Exposed loops pose an awkward chemical problem for a binder, because their charged side chains and backbone groups already have good partners in water. This site on serine O-acetyltransferase from Microbacteriaceae is mostly loop, with a cluster of acids beside a patch of proline and tryptophan rings. Our binder is a 75-residue helical minibinder. All the structures and effects on binding below are a model's best guesses, and none has been measured.

Target: MDLQGNVTAGTGAASLTPGAVLRTVLTARYSAVFLYRLSQRTGRWLPFLAGLIKQFNQFLTGADLAWQSSAGSGLVLFHPSGVVIGPDVRLGRDCKIQQGVTLGGLGSSHGAPPASPTIGNRVAVGAGARVIGKIELADDCEVGANAVVTKSGPAGWVAVGIPATWRARSEHRQPQ

Starting binder: DAERRYRALSPEARRNLRVFARFLDENPDIPDPDRGARHFVRYAERAYGLRDPRGRRDVRDLRYLARRYADYLQQ

Here is the predicted structure of the unmutated complex.
């Protein structure tokens, strides 16, 4: 549940006390995800209103989250300011996104299919990183801060640098 | 038969294998492609409980099968 994940991120508490819930609801990180989910649900019936919710969300939190994208449960935007999730971006479950991250397609001209990333489960994207183009990040990837990722990455690997290169993680490290 | 073993993989394991094969195709110059294949096998064993009945991993066989499996899924 997005609420539980964001309560833990903001407070460290595992339980849903009234004070922890109130603080989480008032934080920008939960508001951004809540309005994102609301815009997605609204877009099935009222696309214009979904666009208004997206614009309102961007005004309040600084996050530009296209309602046409998808993300599995457990999405956490630690600091929503400057986060951009373009249309047709797909995220799996339990992804964690830092501030200033861009997940987007290459700008395509007339008639070209969207060239947007597909991102697996439990992927962490560090502050300011760009994940761009029709690429796939498999489950449990990490993207280093300010990395510019334009190539697909295998499960459990780490992308760093500009342009980013993928590196295997240490063998003793377990997916958690 | 290694192909039968890979066909029995979960949908998540098959997707991760396909992305790994795509990564190998996109990055022919990576410094240690065999390390990448071993990492994927260990990941699949821990995450999905997949085991080689013979108890050993031949990295060349797994790399070959990852590429064949990815190509097969694209058909």
């Amino acid at each position: 549940m997005d609420l539980q994940g964001n309560v833990t991120a903001g407070t460290g508490a595992a339980s849903l006390t009234p004070g922890a819930v109130l603080r989480t609801v008032l934080t920008a990180r939960y508001s951004a995800v809540f309005l994102y989910r609301l815009s997605q649900r609204t877009g099935r019936w009222l696309p214009f209103l979904a666009g208004l919710i997206k614009q309102f969300n961007q005004f309040l939190t600084g996050a530009d989250l296209a309602w046409q994208s998808s993300a599995g449960s457990g999405l956490v935007l630690f600091h929503p300011s400057g986060v951009v999730i373009g249309p047709d971006v797909r995220l799996g479950r339990d992804c964690k996104i830092q501030q200033g991250v861009t997940l987007g397609g290459l700008g395509s001209s007339h008639g070209a299919p969207p060239a947007s990333p597909t991102i697996g489960n439990r992927v962490a994207v560090g502050a300011g990183a760009r994940v761009i183009g029709k690429i796939e990040l498999a489950d449990d990837c990490e993207v280093g801060a300010n990395a510019v990722v334009t190539k697909s990455g295998p499960a459990g690997w780490v992308a760093v640098g500009i342009p980013a290169t993928w590196r295997a993680r240490s063998e003793h490290r377990q997916p958690q | 038969d290694a192909e039968r073993r890979y066909r029995a993989l979960s949908p998540e394991a098959r997707r991760n294998l396909r992305v790994f094969a795509r990564f190998l195709d996109e990055n022919p110059d990576i410094p240690d492609p065999d390390r990448g294949a071993r990492h994927f096998v260990r990941y699949a064993e821990r995450a999905y409980g997949l085991r080689d009945p013979r108890g050993r991993r031949d990295v060349r066989d797994l790399r070959y099968l990852a590429r064949r499996y990815a190509d097969y899924l694209q058909q």

Each step mutates the parent, meaning the best design so far.

## Step 1: E26S

The binder's E26, on helix 2, hydrogen-bonds to the backbone of target S152. The predicted effect of E26S is a decline in affinity from the parent. The model cannot place the variant reliably, perhaps because serine is too short to make that bond.

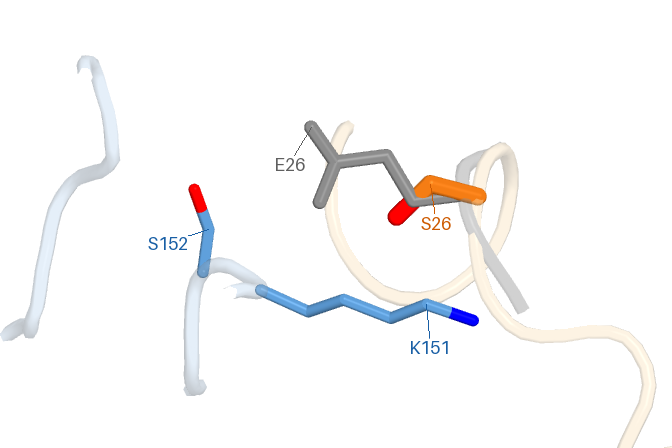
E26S near target K151 and S152, with the old side chain in gray, the new one in orange and target residues in blue. The close-ups each come from a single predicted structure, whose polar contacts are dashed; the discussion ignores those that don't recur across predictions.

## Step 2: E26W

Now the same glutamate, with its bond to target S152, gives way to a large aromatic. By the model's reckoning, E26W is a weaker binder than the parent. Its placement is uncertain too, so we cannot tell whether bulk is to blame.

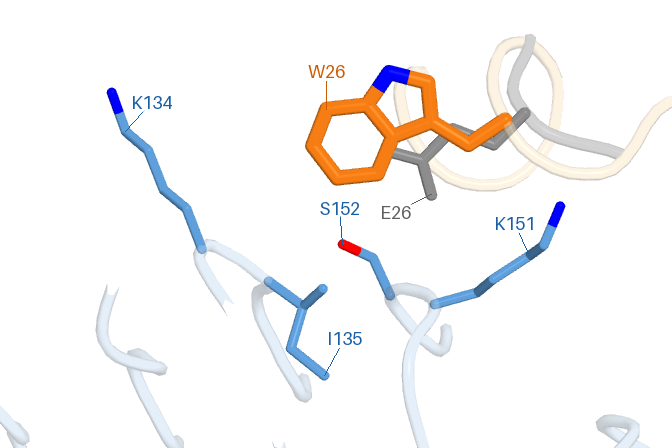
E26W with target K134, I135, K151 and S152.

## Step 3: E12W/F23Y/R42H

In the binder, E12 sits near the like charge of target D139, F23 rests against target P154, W157 and W166, and R42 has no lasting contact. With E12W/F23Y/R42H, the binder is expected to hold the target about as strongly as before, and the parent stays.

Y23 keeps the ring contacts, H42 stays uninvolved, and W12 hydrogen-bonds to D139. Binder E26 gains a backbone hydrogen bond with target K151, but binder N16 loses its hold on D139. Gains and losses may cancel.

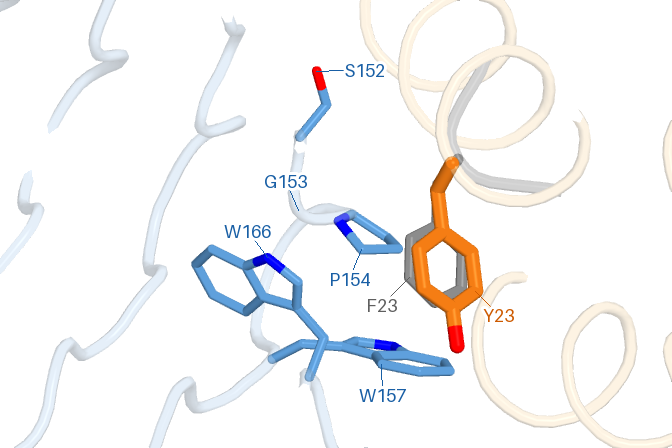
F23Y with target S152, G153, P154, W157 and W166.

## Step 4: E26F

Phenylalanine replaces the binder glutamate that bonds to target S152. Incorporating E26F is predicted to boost affinity, and this becomes the parent.

The contacts don't explain the gain. F26 finds no steady partner, and binder R22 loses hydrogen bonds to target K134 and S152.

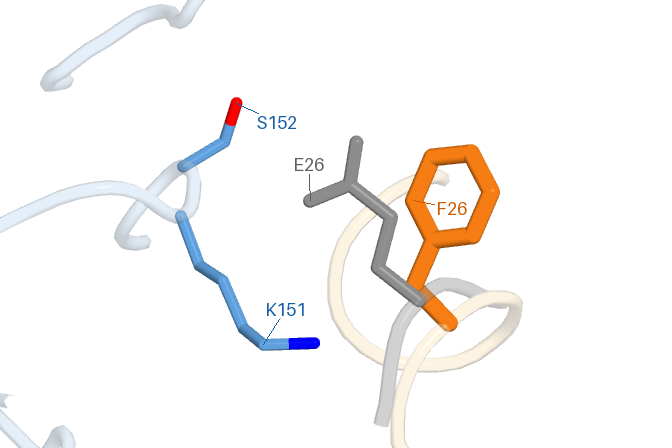
E26F beside target K151 and S152.

## Step 5: E12D/N16D/V19I

In this parent, binder E12 forms salt bridges with target R93 and R122, N16 hydrogen-bonds to the side chain and backbone of target D139, and V19 lies against target E136 and A138. Once E12D/N16D/V19I is introduced, the modelled binder becomes much weaker.

No dependable pose emerges. D16 is a plausible culprit, since it swaps a hydrogen-bond donor for a negative charge beside D139, but the other mutations could contribute.

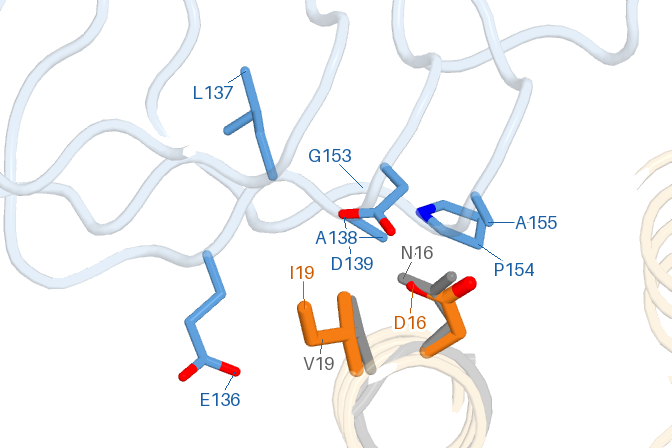
V19I and N16D with target E136 to D139 and G153 to A155.

## Step 6: E12V/R15E/N16S

All three binder residues meet target D139: E12 lies against it while pairing with the target's arginines, R15 forms a salt bridge, and N16 supplies hydrogen bonds. The computed consequence of E12V/R15E/N16S is greatly weakened binding.

The model finds no convincing complex. Removing salt bridges and shortening a donor together probably strips too much from this polar patch.

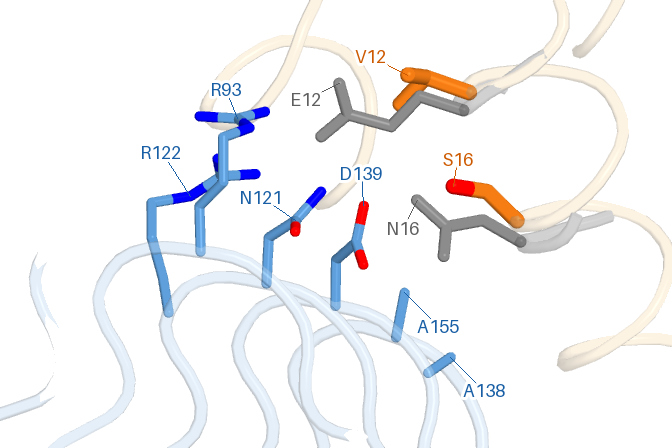
E12V and N16S laid onto the parent's pose, near target R93, N121, R122 and D139.

## Step 7: F23S

Binder F23 covers the rings of target P154, W157 and W166. For F23S, predicted affinity falls far below the parent's.

The variant's position is unresolved. A small hydroxyl cannot replace that nonpolar surface, and in this parent nothing appears to compensate.

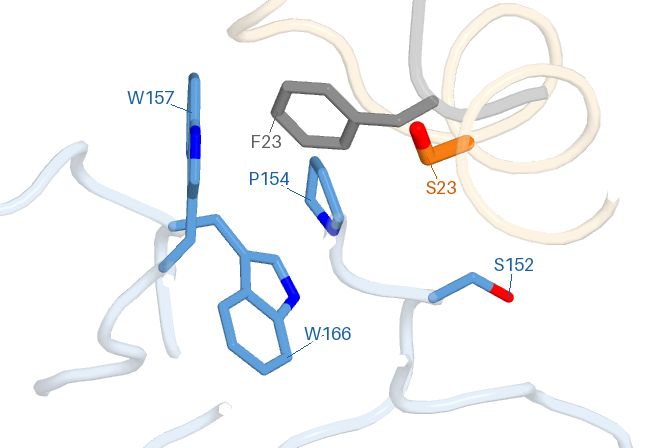
F23S with target S152, P154, W157 and W166.

## Step 8: D61R

Binder D61, on helix 4, makes no consistent contact with the target. The model reckons D61R a much weaker binder than the parent.

It offers no trustworthy pose, and no lost contact accounts for that. The charge reversal might disturb the binder's own helices.

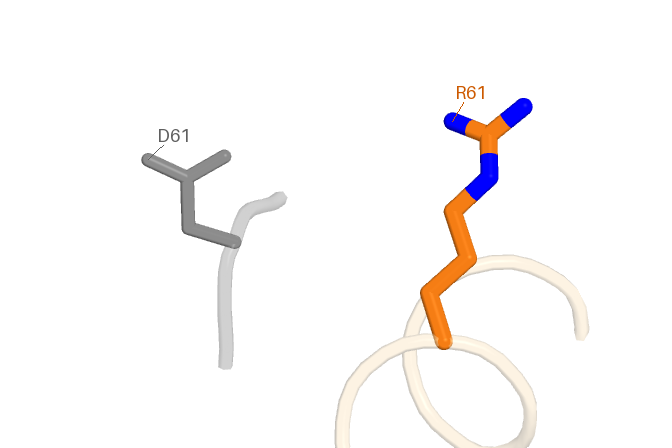
D61R laid onto the parent's pose, with no target residue close enough to draw.

## Step 9: I30L

Binder I30 lies in the loop after helix 2, without a steady target partner. Edited by I30L, the binder is expected to bind far less strongly.

The docking becomes uncertain, for reasons the contacts don't reveal. Even moving a side-chain branch by one carbon may matter to a loop's shape.

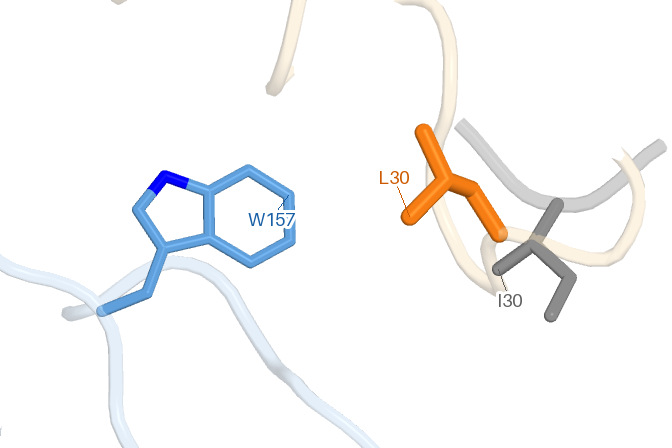
I30L near target W157.

## Step 10: G36V

Binder G36, on helix 3, has no side chain and no regular contact with the target. Incorporating G36V should raise affinity, according to the model, and the mutation is carried forward.

V36 now touches target W157, although binder F20 loses contact with target P154. The likely benefit is nonpolar surface against the tryptophan ring, and replacing a flexible glycine may also steady the helix.

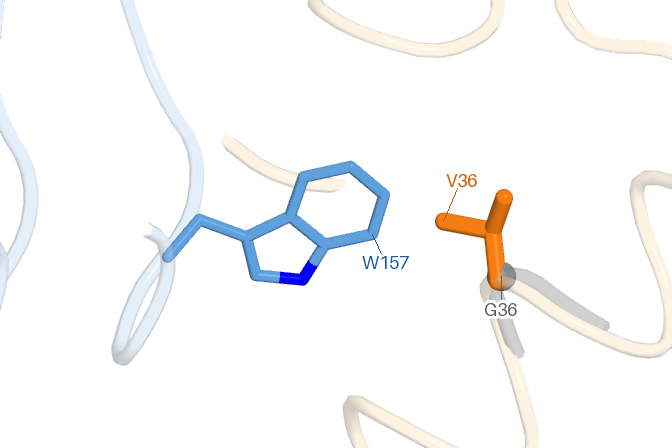
G36V and target W157.

## Step 11: R15A/H39R/Y43I

Binder R15 pairs with target D139. On helix 3, H39 touches target A168, while Y43 hydrogen-bonds to target D140 and lies along D140, A155 and G156. With R15A/H39R/Y43I in place, the binder is predicted to become much weaker.

No reliable arrangement is found. A salt bridge, a hydrogen-bond donor and two rings go at once, so we cannot apportion the loss.

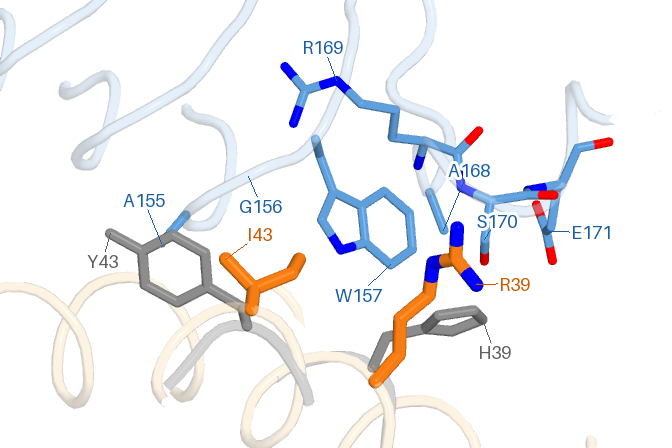
Y43I and H39R laid onto the parent's pose, with target A155 to W157 and A168 to E171.

## Step 12: R15E

This mutation alone reverses the charge of the binder arginine that pairs with target D139. The modelled consequence of R15E is severely weakened binding.

The complex is no longer well defined, probably because attraction has turned to repulsion. Both earlier variants that removed R15 also fared very poorly, which fits a need for positive charge here.

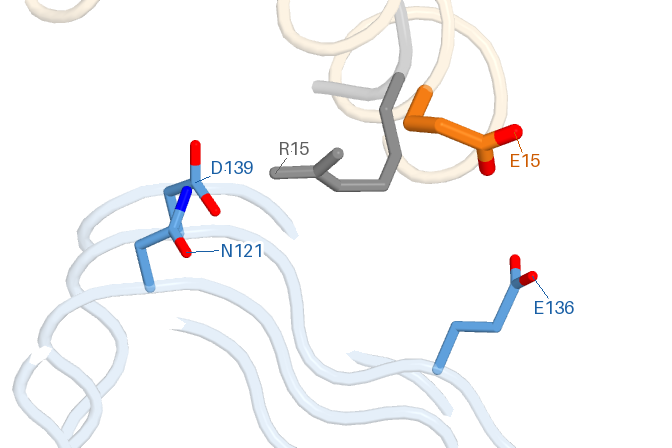
R15E with target N121, E136 and D139.

## Step 13: F23S/F26E/Y43W

Binder F23 covers target P154, W157 and W166, F26 has no steady partner, and Y43 meets target D140, A155 and G156. For F23S/F26E/Y43W, the predicted affinity is a large improvement over the parent, and all three mutations are kept.

S23 hydrogen-bonds to the backbone of target S152 and G153 and nestles against G153 and P154. The restored E26 bonds to both the backbone and side chain of S152. W43 keeps a hydrogen bond to D140 and spreads across D139, D140 and A155. Elsewhere in the binder, R22 settles against S152, N27 bonds to its backbone, and I30 reaches W157.

F23S alone was very costly in step 7, so context matters. A small residue may let helix 2 approach the loop closely, provided polar neighbors can bond to it and V36 helps cover W157. No variant isolates which mutation deserves the credit.

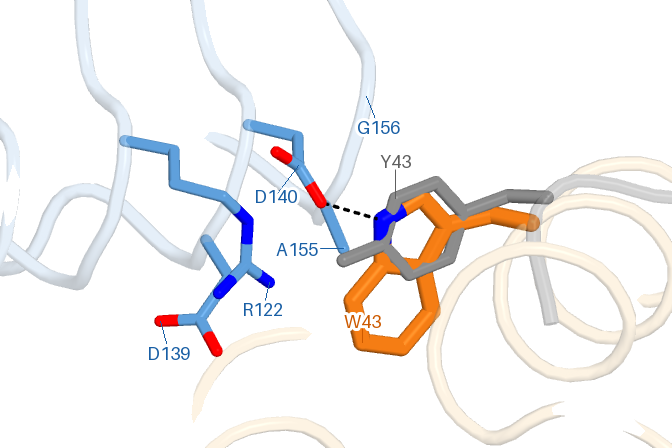
Y43W with target R122, D139, D140, A155 and G156.

## Step 14: R18Y/V19R/N27H

Binder R18 forms a salt bridge with target E136, V19 fits against E136 and A138, and N27 touches target K151 while bonding to the S152 backbone. The model judges R18Y/V19R/N27H a far weaker binder than the parent.

It cannot settle on a pose. Arginine may be too large for valine's spot, though losing either polar interaction could also be responsible.

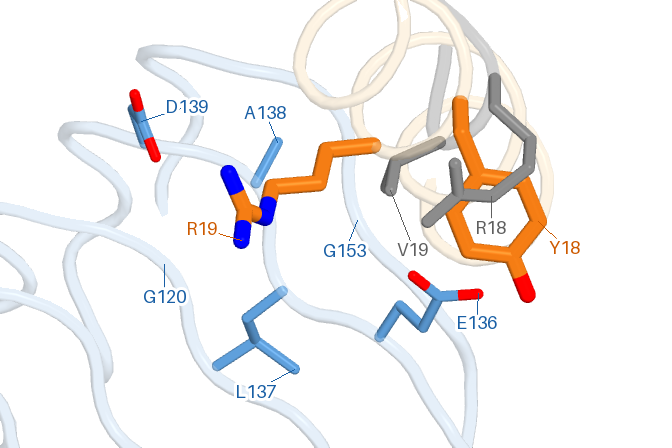
V19R and R18Y laid onto the parent's pose, with target G120, E136 to D139 and G153.

## Step 15: E26K

Binder E26 now lies against target S152, bonding to its backbone and side chain. If edited by E26K, the binder is predicted to bind much less strongly.

K26 holds no steady contact, and binder R22 and N27 lose their hydrogen bonds to S152. New contacts, from binder D29 to target T165 and from I30 to P154 and W166, apparently don't compensate. Lysine cannot accept hydrogen bonds as glutamate does, and its charge may sit badly near target K151.

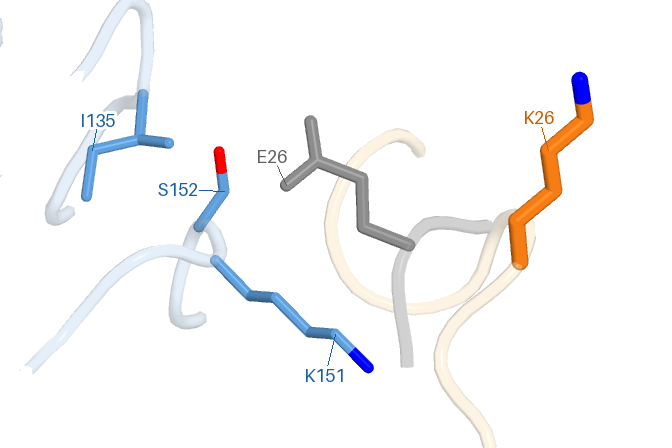
E26K with target I135, K151 and S152.

## Step 16: V19T

Binder V19 rests against target E136 and A138, and threonine swaps one of its methyls for a hydroxyl. Incorporating V19T is expected to reduce affinity.

T19 keeps both contacts and adds a hydrogen bond to E136, which binder R22 also leans against. However, binder R18 loses its salt bridge to E136, and H39 loses a hydrogen bond to target W157. The new hydroxyl may compete with a more valuable charged partner.

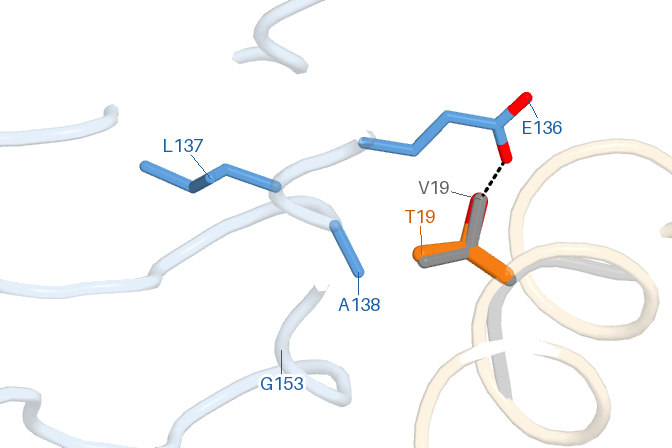
V19T with target E136, L137, A138 and G153.

## What this target wants

The best design comes from step 13. It differs from the start by F23S/G36V/Y43W, has a confidently modelled interface, and is predicted to bind far better.

Final binder: DAERRYRALSPEARRNLRVFARSLDENPDIPDPDRVARHFVRWAERAYGLRDPRGRRDVRDLRYLARRYADYLQQ

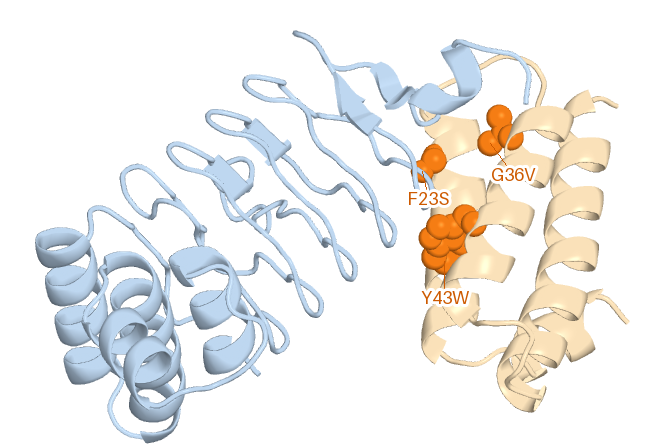
The final complex, with the target in pale blue, the binder in pale orange and side chains that differ from the start as orange spheres.

Along binder helix 2, the predictions favor charges and donors that complement the target's acids: R15 and N16 for D139, and R18 and R22 for E136, with a compact, nonpolar V19 among them. Binder E12 pairs with target R93, though a variant replacing it scored about level with its parent.

At the target's S152 and G153, they favor a small S23 supported by hydrogen bonds from binder R22, E26 and N27. Binder I30, V36 and H39 cover target W157, F40 meets A155, and W43 offers both a broad ring and a donor for D140.

The predictions argue against an acid at binder position 15, threonine at 19, lysine at 26, and shrinking F23 without supporting changes. They also advise care at positions with no apparent target contact, where I30L and D61R were both costly.